Engineer: The target is a DUF2508 family protein from unclassified Lachnospiraceae: MIFSSRGKKEQALPCFQNDVRAELTELKQRMNEAYARLDYTTDPMLIDSCIYEINATSLRYEYLLGQLKKL

The starting design is an antibody Fv: VH: EVQLVESGGALVQPGRSLRLSCAASGFLLEFYSMHWVRQAPGKGLEWVSGIIAPGTYTGYADSVKGRFTISRDNAKNSLYLQVNSLRAEDTALYYCVKATLKVASPGSPFDLIDYWGQGTLVTVSS VL: DIVMTQFPLSLPVTPGEPASISCRSSQSLLYSYKGSLLDWYLQKPGQSPQLLIYLVSNRFSGVPDRFSGSGSGTDFTLKISRVEAEDVGVYYCMQGLSDPTFGQGTRLEIK

A model of the two together, with the target as the first chain:
Amino acid sequence: MIFSSRGKKEQALPCFQNDVRAELTELKQRMNEAYARLDYTTDPMLIDSCIYEINATSLRYEYLLGQLKKL
Amino acid sequence: EVQLVESGGALVQPGRSLRLSCAASGFLLEFYSMHWVRQAPGKGLEWVSGIIAPGTYTGYADSVKGRFTISRDNAKNSLYLQVNSLRAEDTALYYCVKATLKVASPGSPFDLIDYWGQGTLVTVSS
Amino acid sequence: DIVMTQFPLSLPVTPGEPASISCRSSQSLLYSYKGSLLDWYLQKPGQSPQLLIYLVSNRFSGVPDRFSGSGSGTDFTLKISRVEAEDVGVYYCMQGLSDPTFGQGTRLEIK
């Protein structure tokens, strides 16, 4: 259905937007949990692991948020 | 695509108050430490205040302590600086700045100030 | 507060020649046995400051190789191996060990 796809591809992806919104919610929860772990973590390797997790999760969040704004 | 847009600067008389705002886009402000840094005309940079991610811990330079209040509104993705009892020496361009948490060495967190807004000008003059 | 002092305050340079800017802190900036919390910023004319170097010697994304940083403890140096016209502006060092404080700035100008 090339004609309908061409005219409605972005609008015909409400499940894609719902999937992205669900992932954004999950990523925000992961961010909060990682910060909470950082508050009580004392092992240097685990501190670094928390910081890297925070950075990676933030980048993923920002990427997906940017993808939604382009729609 | 990190953007920081400051507003609320104005020409005011001494003793007056202003609320400076910083609208953030391209990132969630609540996950980063944020600061205000000011620059008096023709002068250098002076840190004014900061708010530490993810909590509400705040800090102030001695020159503004008790007069300025930093805050953020995560729903609006915005940072604020309430500036009260303004003095002539508060005249400056006020920058909103973002800091990213990094590993400085094993087990050593470090907040890196990596992005600056364009600034909003506060002029305090009689 | 930790006082940051820069030398020189004004640095006229011929294009293509090296430049060196010194920064001294009133207290050690060591956070570990080998790392110091010292960053460098450039403010080009009419622009906001931008990050150049963090943790003494790490170039931020997009910063040319001609910029390098060195030092430890209380004494730090920013070097430009070959000054270009676009390098004009005011350079600031900043300590991140406590509430941030900046040096007075070094104005780099083309002769």
């Amino acid at each position: 259905m090339i004609f309908s796809s061409r005219g409605k591809k972005e609008q015909a992806l409400p499940c894609f937007q719902n999937d992205v919104r669900a992932e954004l919610t999950e990523l925000k929860q992961r961010m909060n949990e990682a910060y909470a772990r950082l508050d009580y973590t004392t092992d240097p390797m685990l501190i670094d692991s928390c910081i890297y997790e925070i950075n990676a999760t933030s980048l993923r969040y920002e990427y997906l948020l940017g993808q939604l704004k382009k729609l | 695509e990190v953007q920081l847009v400051e507003s609320g600067g104005a020409l005011v008389q001494p003793g007056r108050s202003l609320r400076l705002s910083c609208a953030a886009s391209g990132f969630l402000l609540e996950f980063y430490s944020m600061h205000w840094v000011r620059q008096a005309p023709g002068k250098g940079l002076e840190w004014v205040s900061g708010i530490i991610a993810p909590g509400t811990y705040t800090g102030y330079a001695d020159s503004v302590k008790g007069r300025f209040t930093i805050s953020r509104d995560n729903a609006k993705n915005s940072l604020y600086l309430q500036v009260n009892s303004l003095r002539a020496e508060d005249t400056a361009l006020y920058y909103c700045v973002k800091a990213t948490l990094k590993v400085a060495s094993p087990g050593s967190p470090f907040d890196l100030i990596d992005y600056w807004g364009q600034g909003t000008l506060v002029t305090v003059s009689s | 507060d930790i006082v940051m002092t820069q030398f020189p305050l004004s640095l006229p340079v011929t294009p293509g020649e090296p430049a060196s800017i010194s920064c001294r802190s009133s207290q050690s900036l060591l956070y570990s046995y080998k790392g110091s919390l010292l960053d460098w910023y450039l403010q080009k004319p009419g622009q906001s400051p931008q990050l150049l170097i963090y943790l003494v010697s790490n170039r931020f994304s997009g910063v040319p190789d001609r910029f390098s940083g060195s030092g430890s403890g209380t004494d730090f140096t920013l070097k430009i191996s070959r000054v270009e016209a676009e390098d004009v502006g005011v350079y600031y060092c900043m300590q991140g060990l406590s509430d941030p404080t900046f040096g007075q700035g070094t104005r780099l100008e083309i002769k």

How does it sit?

Analyst: Its heavy chain loops lie against target helices. Numbering each chain sequentially, heavy Phe27 and Leu28 in CDR-H1 rest on target Glu62 and Tyr61, and heavy Glu30 forms a salt bridge with target Lys28. Heavy Phe31 covers target Lys28, Met31 and Tyr35, its backbone hydrogen bonding to that tyrosine, which heavy Pro54 in CDR-H2 also meets. In CDR-H3, heavy Leu101, Val103 and Pro109 surround target Ile51, while the backbones of heavy Leu101 and Gly107 hydrogen bond to target Asn55 and Asp48. These structures are computed, so every effect on binding is a prediction, not a measurement.

Engineer: What comes of changing heavy phenylalanine 27 to arginine, phenylalanine 31 to leucine and proline 109 to threonine?

Analyst: Predicted binding is greatly reduced, so the start remains the parent sequence. The design has no reliable placement. Three packing residues change together, and their effects cannot be separated.

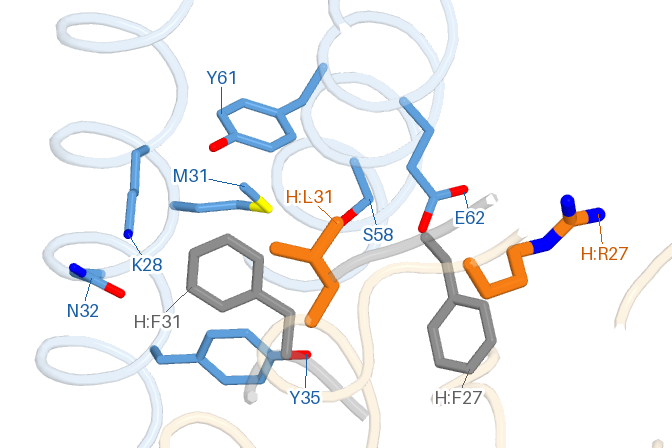
Heavy phenylalanine 31 to leucine and phenylalanine 27 to arginine near target Met31, Tyr35 and Glu62, with old side chains gray, new ones orange and target residues blue. Throughout, dashed lines are the polar contacts of just the one model drawn; the discussion ignores those that don't recur across predictions.

Engineer: And heavy phenylalanine 27 to leucine with glycine 55 to lysine?

Analyst: This is predicted to bind better and becomes the parent sequence. Heavy Leu27 still meets target Glu62, and position 55 has no stable contact either way. Heavy Phe31 gains packing against target Ser58 and Tyr61, so the loop may settle more closely.

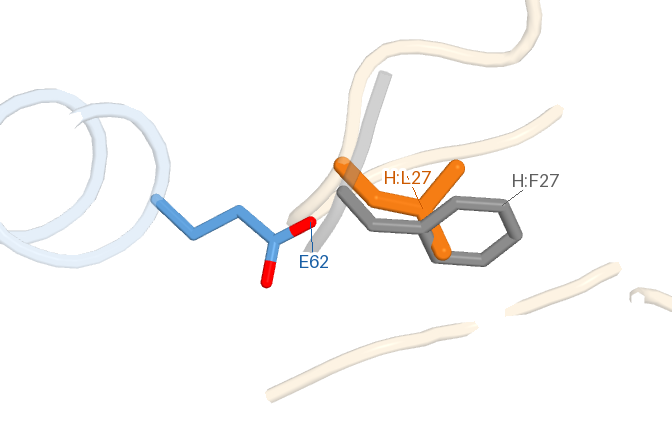
Heavy phenylalanine 27 to leucine beside target Glu62.

Engineer: What about heavy leucine 28 to tyrosine and glycine 107 to serine?

Analyst: The pair is predicted to be strongly deleterious and is dropped. No dependable pose shows what becomes of the contacts with target Tyr61 and Asp48, though either larger residue could crowd its site.

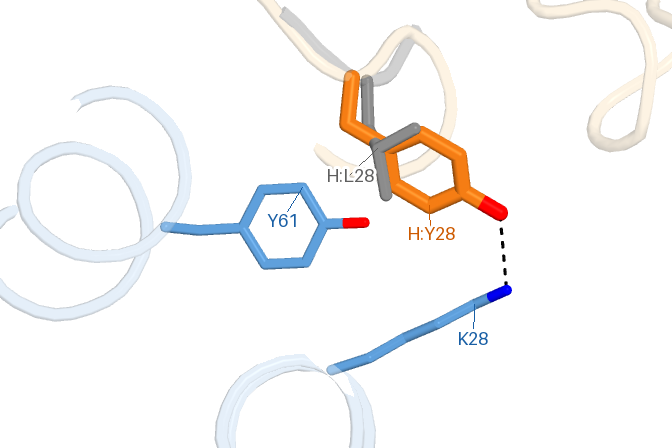
Heavy leucine 28 to tyrosine near target Lys28 and Tyr61.

Engineer: Heavy tyrosine 32 to lysine with leucine 101 to tyrosine?

Analyst: Predicted binding is sharply reduced, and the parent sequence stays. There, heavy Tyr32 hydrogen bonds to target Glu62 and heavy Leu101 lies against target Ile51. The new pose is too uncertain to explain the loss.

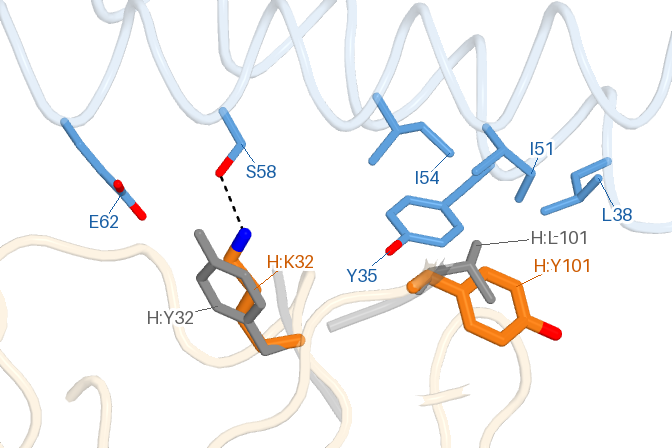
Heavy leucine 101 to tyrosine and tyrosine 32 to lysine near target Tyr35, Ile51 and Glu62.

Engineer: How about heavy glycine 26 to glutamate, tyrosine 32 to histidine and glycine 107 to tryptophan?

Analyst: The modelled interface deteriorates severely, so none is kept. Heavy Glu26 turns a glancing contact with target Lys69 into a salt bridge, and heavy His32 bonds to target Ser58 instead of Glu62. Heavy Leu27 also leaves that glutamate, and heavy Trp107 loses the backbone bond to target Asp48. The losses apparently outweigh the added charge pair.

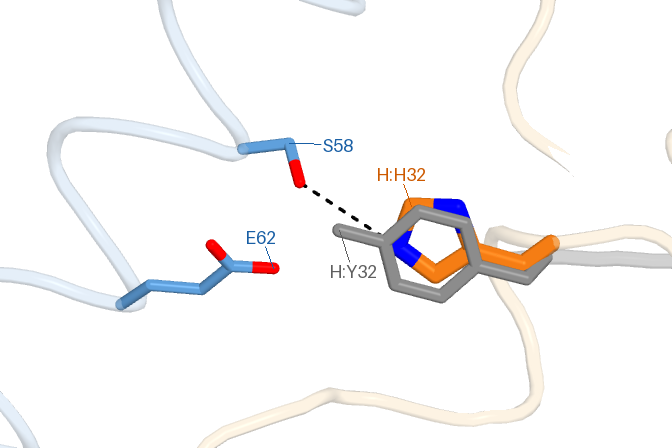
Heavy tyrosine 32 to histidine near target Ser58 and Glu62.

Engineer: And heavy leucine 27 to lysine, tyrosine 32 to asparagine and leucine 101 to tryptophan?

Analyst: This design is predicted to bind far worse and is set aside. The old residues engage target Glu62, Ile51 and Asn55, but the new ones cannot be placed reliably. Tryptophan may be too bulky, though that is conjecture.

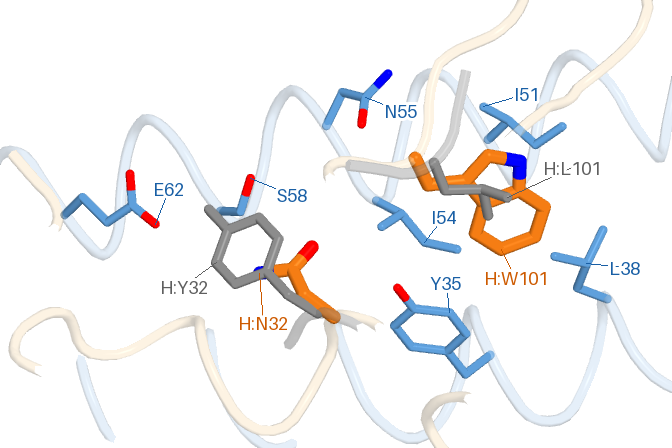
Heavy leucine 101 to tryptophan and tyrosine 32 to asparagine, overlaid on the parent sequence's pose near target Ile51, Asn55 and Glu62.

Engineer: What about heavy proline 54 to lysine, valine 103 to isoleucine and proline 109 to tyrosine?

Analyst: Predicted binding is improved, and all three enter the parent sequence. Heavy Lys54 keeps the packing against target Tyr35 and adds a hydrogen bond to Asn32, as suits a long carbon chain with a polar tip. Heavy Ile103, like valine, meets target Asp48, Ile51 and Tyr52. Heavy Tyr109 reaches beyond target Ile47 and Ile51 to Leu38. Heavy Leu101 gains target Tyr35, while heavy Phe31 loses target Ser58. Broader hydrophobic coverage plausibly helps, but no replacement earns sole credit.

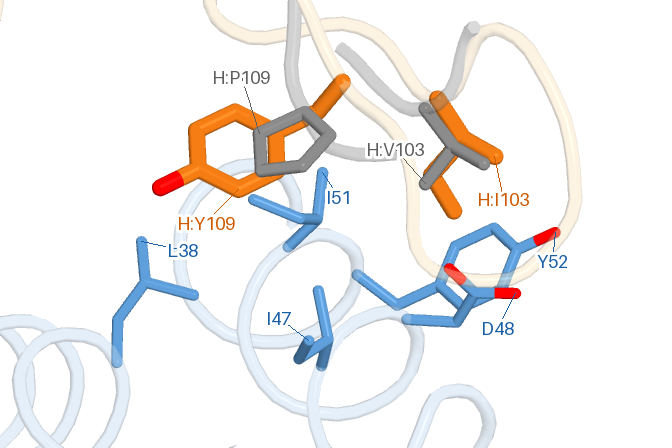
Heavy valine 103 to isoleucine and proline 109 to tyrosine near target Leu38, Ile47, Ile51 and Tyr52.

Engineer: Heavy tyrosine 32 to leucine, isoleucine 103 to valine and tyrosine 109 to leucine?

Analyst: Predicted binding is reduced, so the parent sequence holds. Heavy Val103 keeps the same partners, but heavy Leu32 cannot supply the hydroxyl bond to target Glu62, and heavy Leu109 falls short of target Leu38. Heavy Leu101 leaves target Tyr35, and heavy Phe31 trades target Tyr61 for Asn32 and Tyr35. Thinner CDR-H3 packing may contribute.

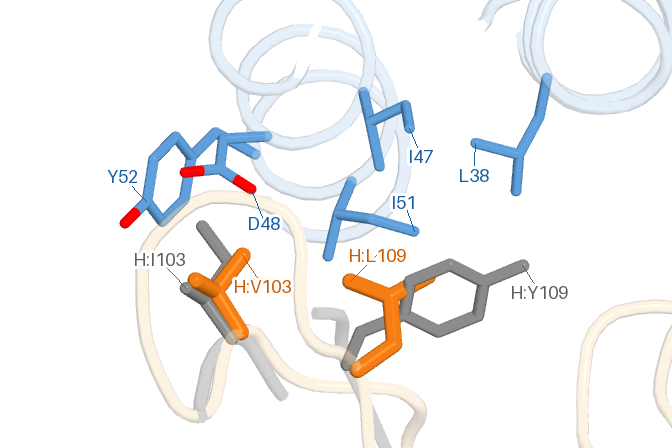
Heavy isoleucine 103 to valine and tyrosine 109 to leucine near target Leu38, Ile47 and Ile51.

Engineer: And heavy isoleucine 103 to valine with glycine 107 to methionine?

Analyst: The modelled interface deteriorates greatly, and neither is retained. Valine again preserves its contacts, and heavy Phe31 makes the same trade. Heavy Met107 reaches target Pro44 but gives up the backbone bond to Asp48. Since earlier parent sequences carry valine, losing glycine's backbone freedom seems the likelier cause.

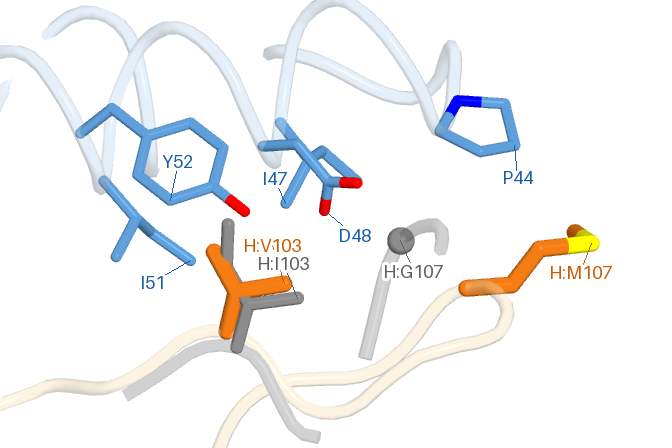
Heavy isoleucine 103 to valine and glycine 107 to methionine near target Pro44, Asp48 and Ile51.

Engineer: How about heavy phenylalanine 31 to leucine with glycine 107 to methionine?

Analyst: That is predicted to be highly deleterious and is discarded. It removes both the ring against target Lys28, Met31 and Tyr61 and the glycine bonded to target Asp48. Without a trustworthy pose, the blame cannot be divided.

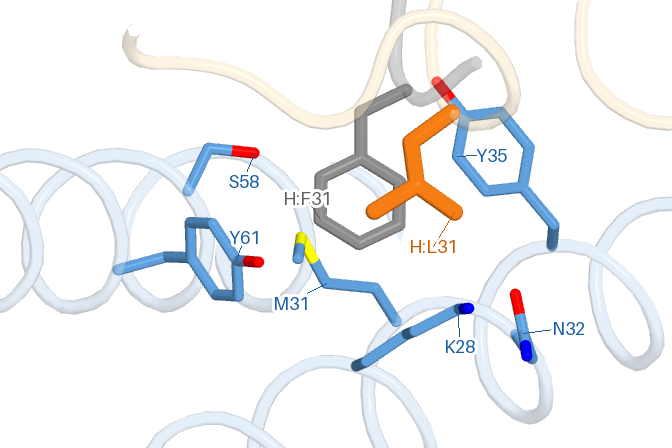
Heavy phenylalanine 31 to leucine near target Lys28, Met31, Tyr35 and Tyr61.

Engineer: Heavy leucine 27 to phenylalanine with tyrosine 32 to phenylalanine?

Analyst: The modelled interface improves, giving a new parent sequence. Both positions release target Glu62, with heavy Phe27 only grazing target Leu65 and heavy Phe32 brushing target Ser58. Heavy Phe31 shifts its packing from target Tyr61 to Asn32 and Tyr35. That shift also occurs in poorer designs, so the contacts do not readily explain the gain.

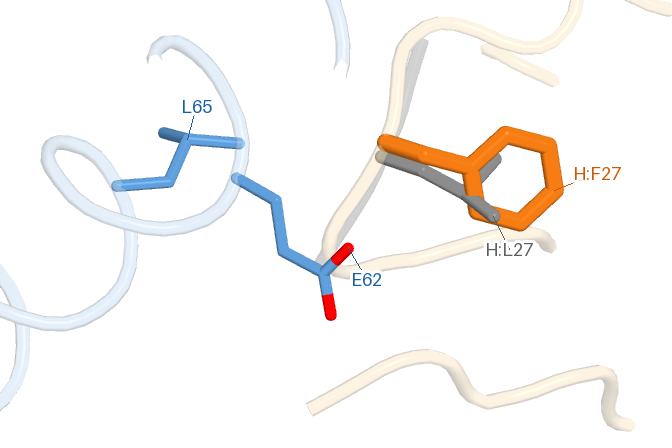
Heavy leucine 27 to phenylalanine near target Glu62 and Leu65.

Engineer: What about heavy phenylalanine 32 to tyrosine and alanine 53 to glutamine?

Analyst: The design is predicted to bind much worse, and the parent sequence stands. Heavy Tyr32 and Phe27 regain target Glu62, while heavy Phe31 loses target Asn32. Heavy Gln53 lies against target Tyr35, as alanine does. Tyrosine is tolerated earlier, so I suspect the larger glutamine fits poorly, though it is not tested alone.

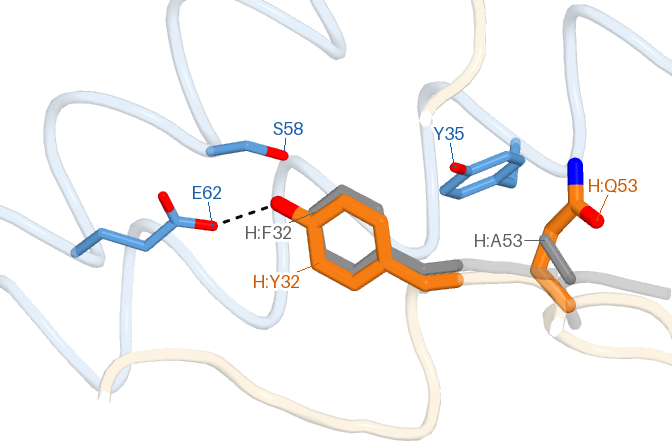
Heavy phenylalanine 32 to tyrosine and alanine 53 to glutamine near target Tyr35, Ser58 and Glu62.

Engineer: And heavy tyrosine 57 to aspartate, heavy lysine 102 to arginine and light glycine 35 to alanine?

Analyst: Together they are predicted to be beneficial, and they join the parent sequence. Heavy Arg102 skims target Ile51 and Asn55, where lysine has no lasting contact. The other two positions, in CDR-H2 and CDR-L1, lack steady contacts before and after. The effect may be indirect, as the contacts explain little.

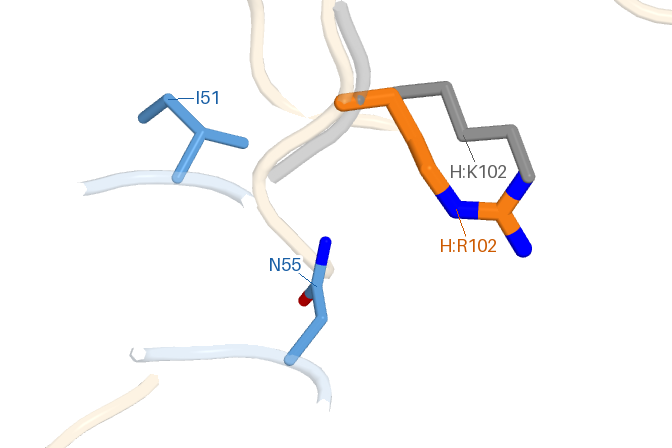
Heavy lysine 102 to arginine near target Ile51 and Asn55.

Engineer: Heavy arginine 102 to valine, serine 108 to tyrosine and tyrosine 109 to histidine?

Analyst: Predicted binding is essentially unchanged, so the parent sequence is kept. Heavy Val102 loses arginine's faint contacts, and heavy Tyr108, like serine, just brushes target Asp48. Heavy His109 retains target Ile51 but not Leu38 or Ile47. Why the lost packing costs so little is unclear.

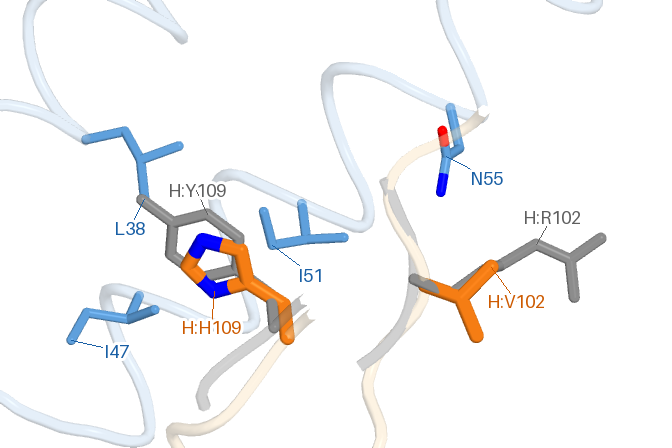
Heavy tyrosine 109 to histidine and arginine 102 to valine near target Leu38, Ile47, Ile51 and Asn55.

Engineer: How about heavy leucine 28 to methionine with phenylalanine 31 to alanine?

Analyst: This is predicted to bind worse and is not adopted. Heavy Met28 adds target Met31 to its contacts with Lys28 and Tyr61. Heavy Ala31 keeps the backbone bond to target Tyr35 but loses all the ring's packing, which methionine apparently cannot make up.

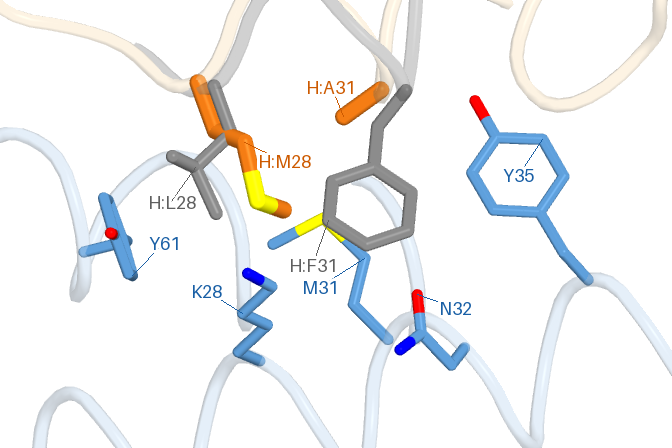
Heavy phenylalanine 31 to alanine and leucine 28 to methionine near target Lys28, Met31, Tyr35 and Tyr61.

Engineer: Which design is best overall?

Analyst: The current parent sequence: VH: EVQLVESGGALVQPGRSLRLSCAASGFLLEFFSMHWVRQAPGKGLEWVSGIIAKKTDTGYADSVKGRFTISRDNAKNSLYLQVNSLRAEDTALYYCVKATLRIASPGSYFDLIDYWGQGTLVTVSS VL: DIVMTQFPLSLPVTPGEPASISCRSSQSLLYSYKASLLDWYLQKPGQSPQLLIYLVSNRFSGVPDRFSGSGSGTDFTLKISRVEAEDVGVYYCMQGLSDPTFGQGTRLEIK

It is predicted to bind far better than the start, with a confidently modelled interface. It carries heavy Phe32, Lys54, Lys55, Asp57, Arg102, Ile103 and Tyr109, plus light Ala35, and heavy position 27 is back to phenylalanine. In this model, heavy Lys55 forms a salt bridge with target Asp39, and the backbones of heavy Glu1 and Val2 hydrogen bond to target Glu62.

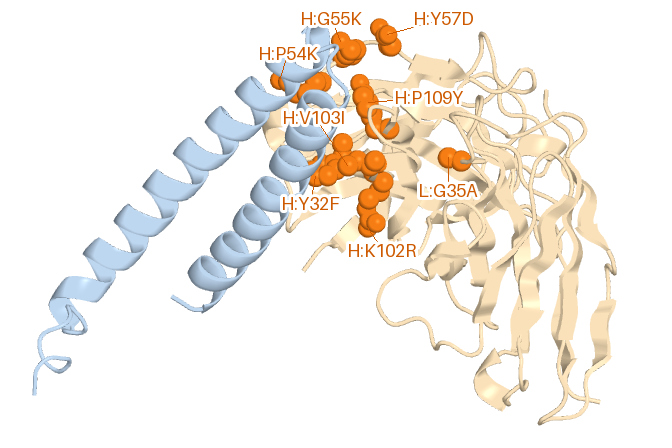
The final complex, with the target pale blue, the binder pale orange and side chains that differ from the start as orange spheres.

Engineer: What does this target want from a binder?

Analyst: The predictions favor heavy chain packing on two patches. Around target Met31, Tyr35 and Tyr61, they favor aromatic Phe31, hydrophobic Leu28 and small Ala53 on the heavy chain. Around target Ile51, they favor aliphatic heavy Leu101 and Ile103, with a ring at heavy 109. Polar contacts complete the site: heavy Glu30, Lys54 and Lys55 meet target Lys28, Asn32 and Asp39, and the heavy Gly107 backbone holds target Asp48. Phenylalanine suits heavy 32, where a hydrogen bond to target Glu62 appears dispensable.

On the heavy chain, the predictions argue against replacing Gly107, shrinking Phe31, enlarging Ala53 or putting a large aromatic at 101. Each of these preferences is inferred from replacements made in combination.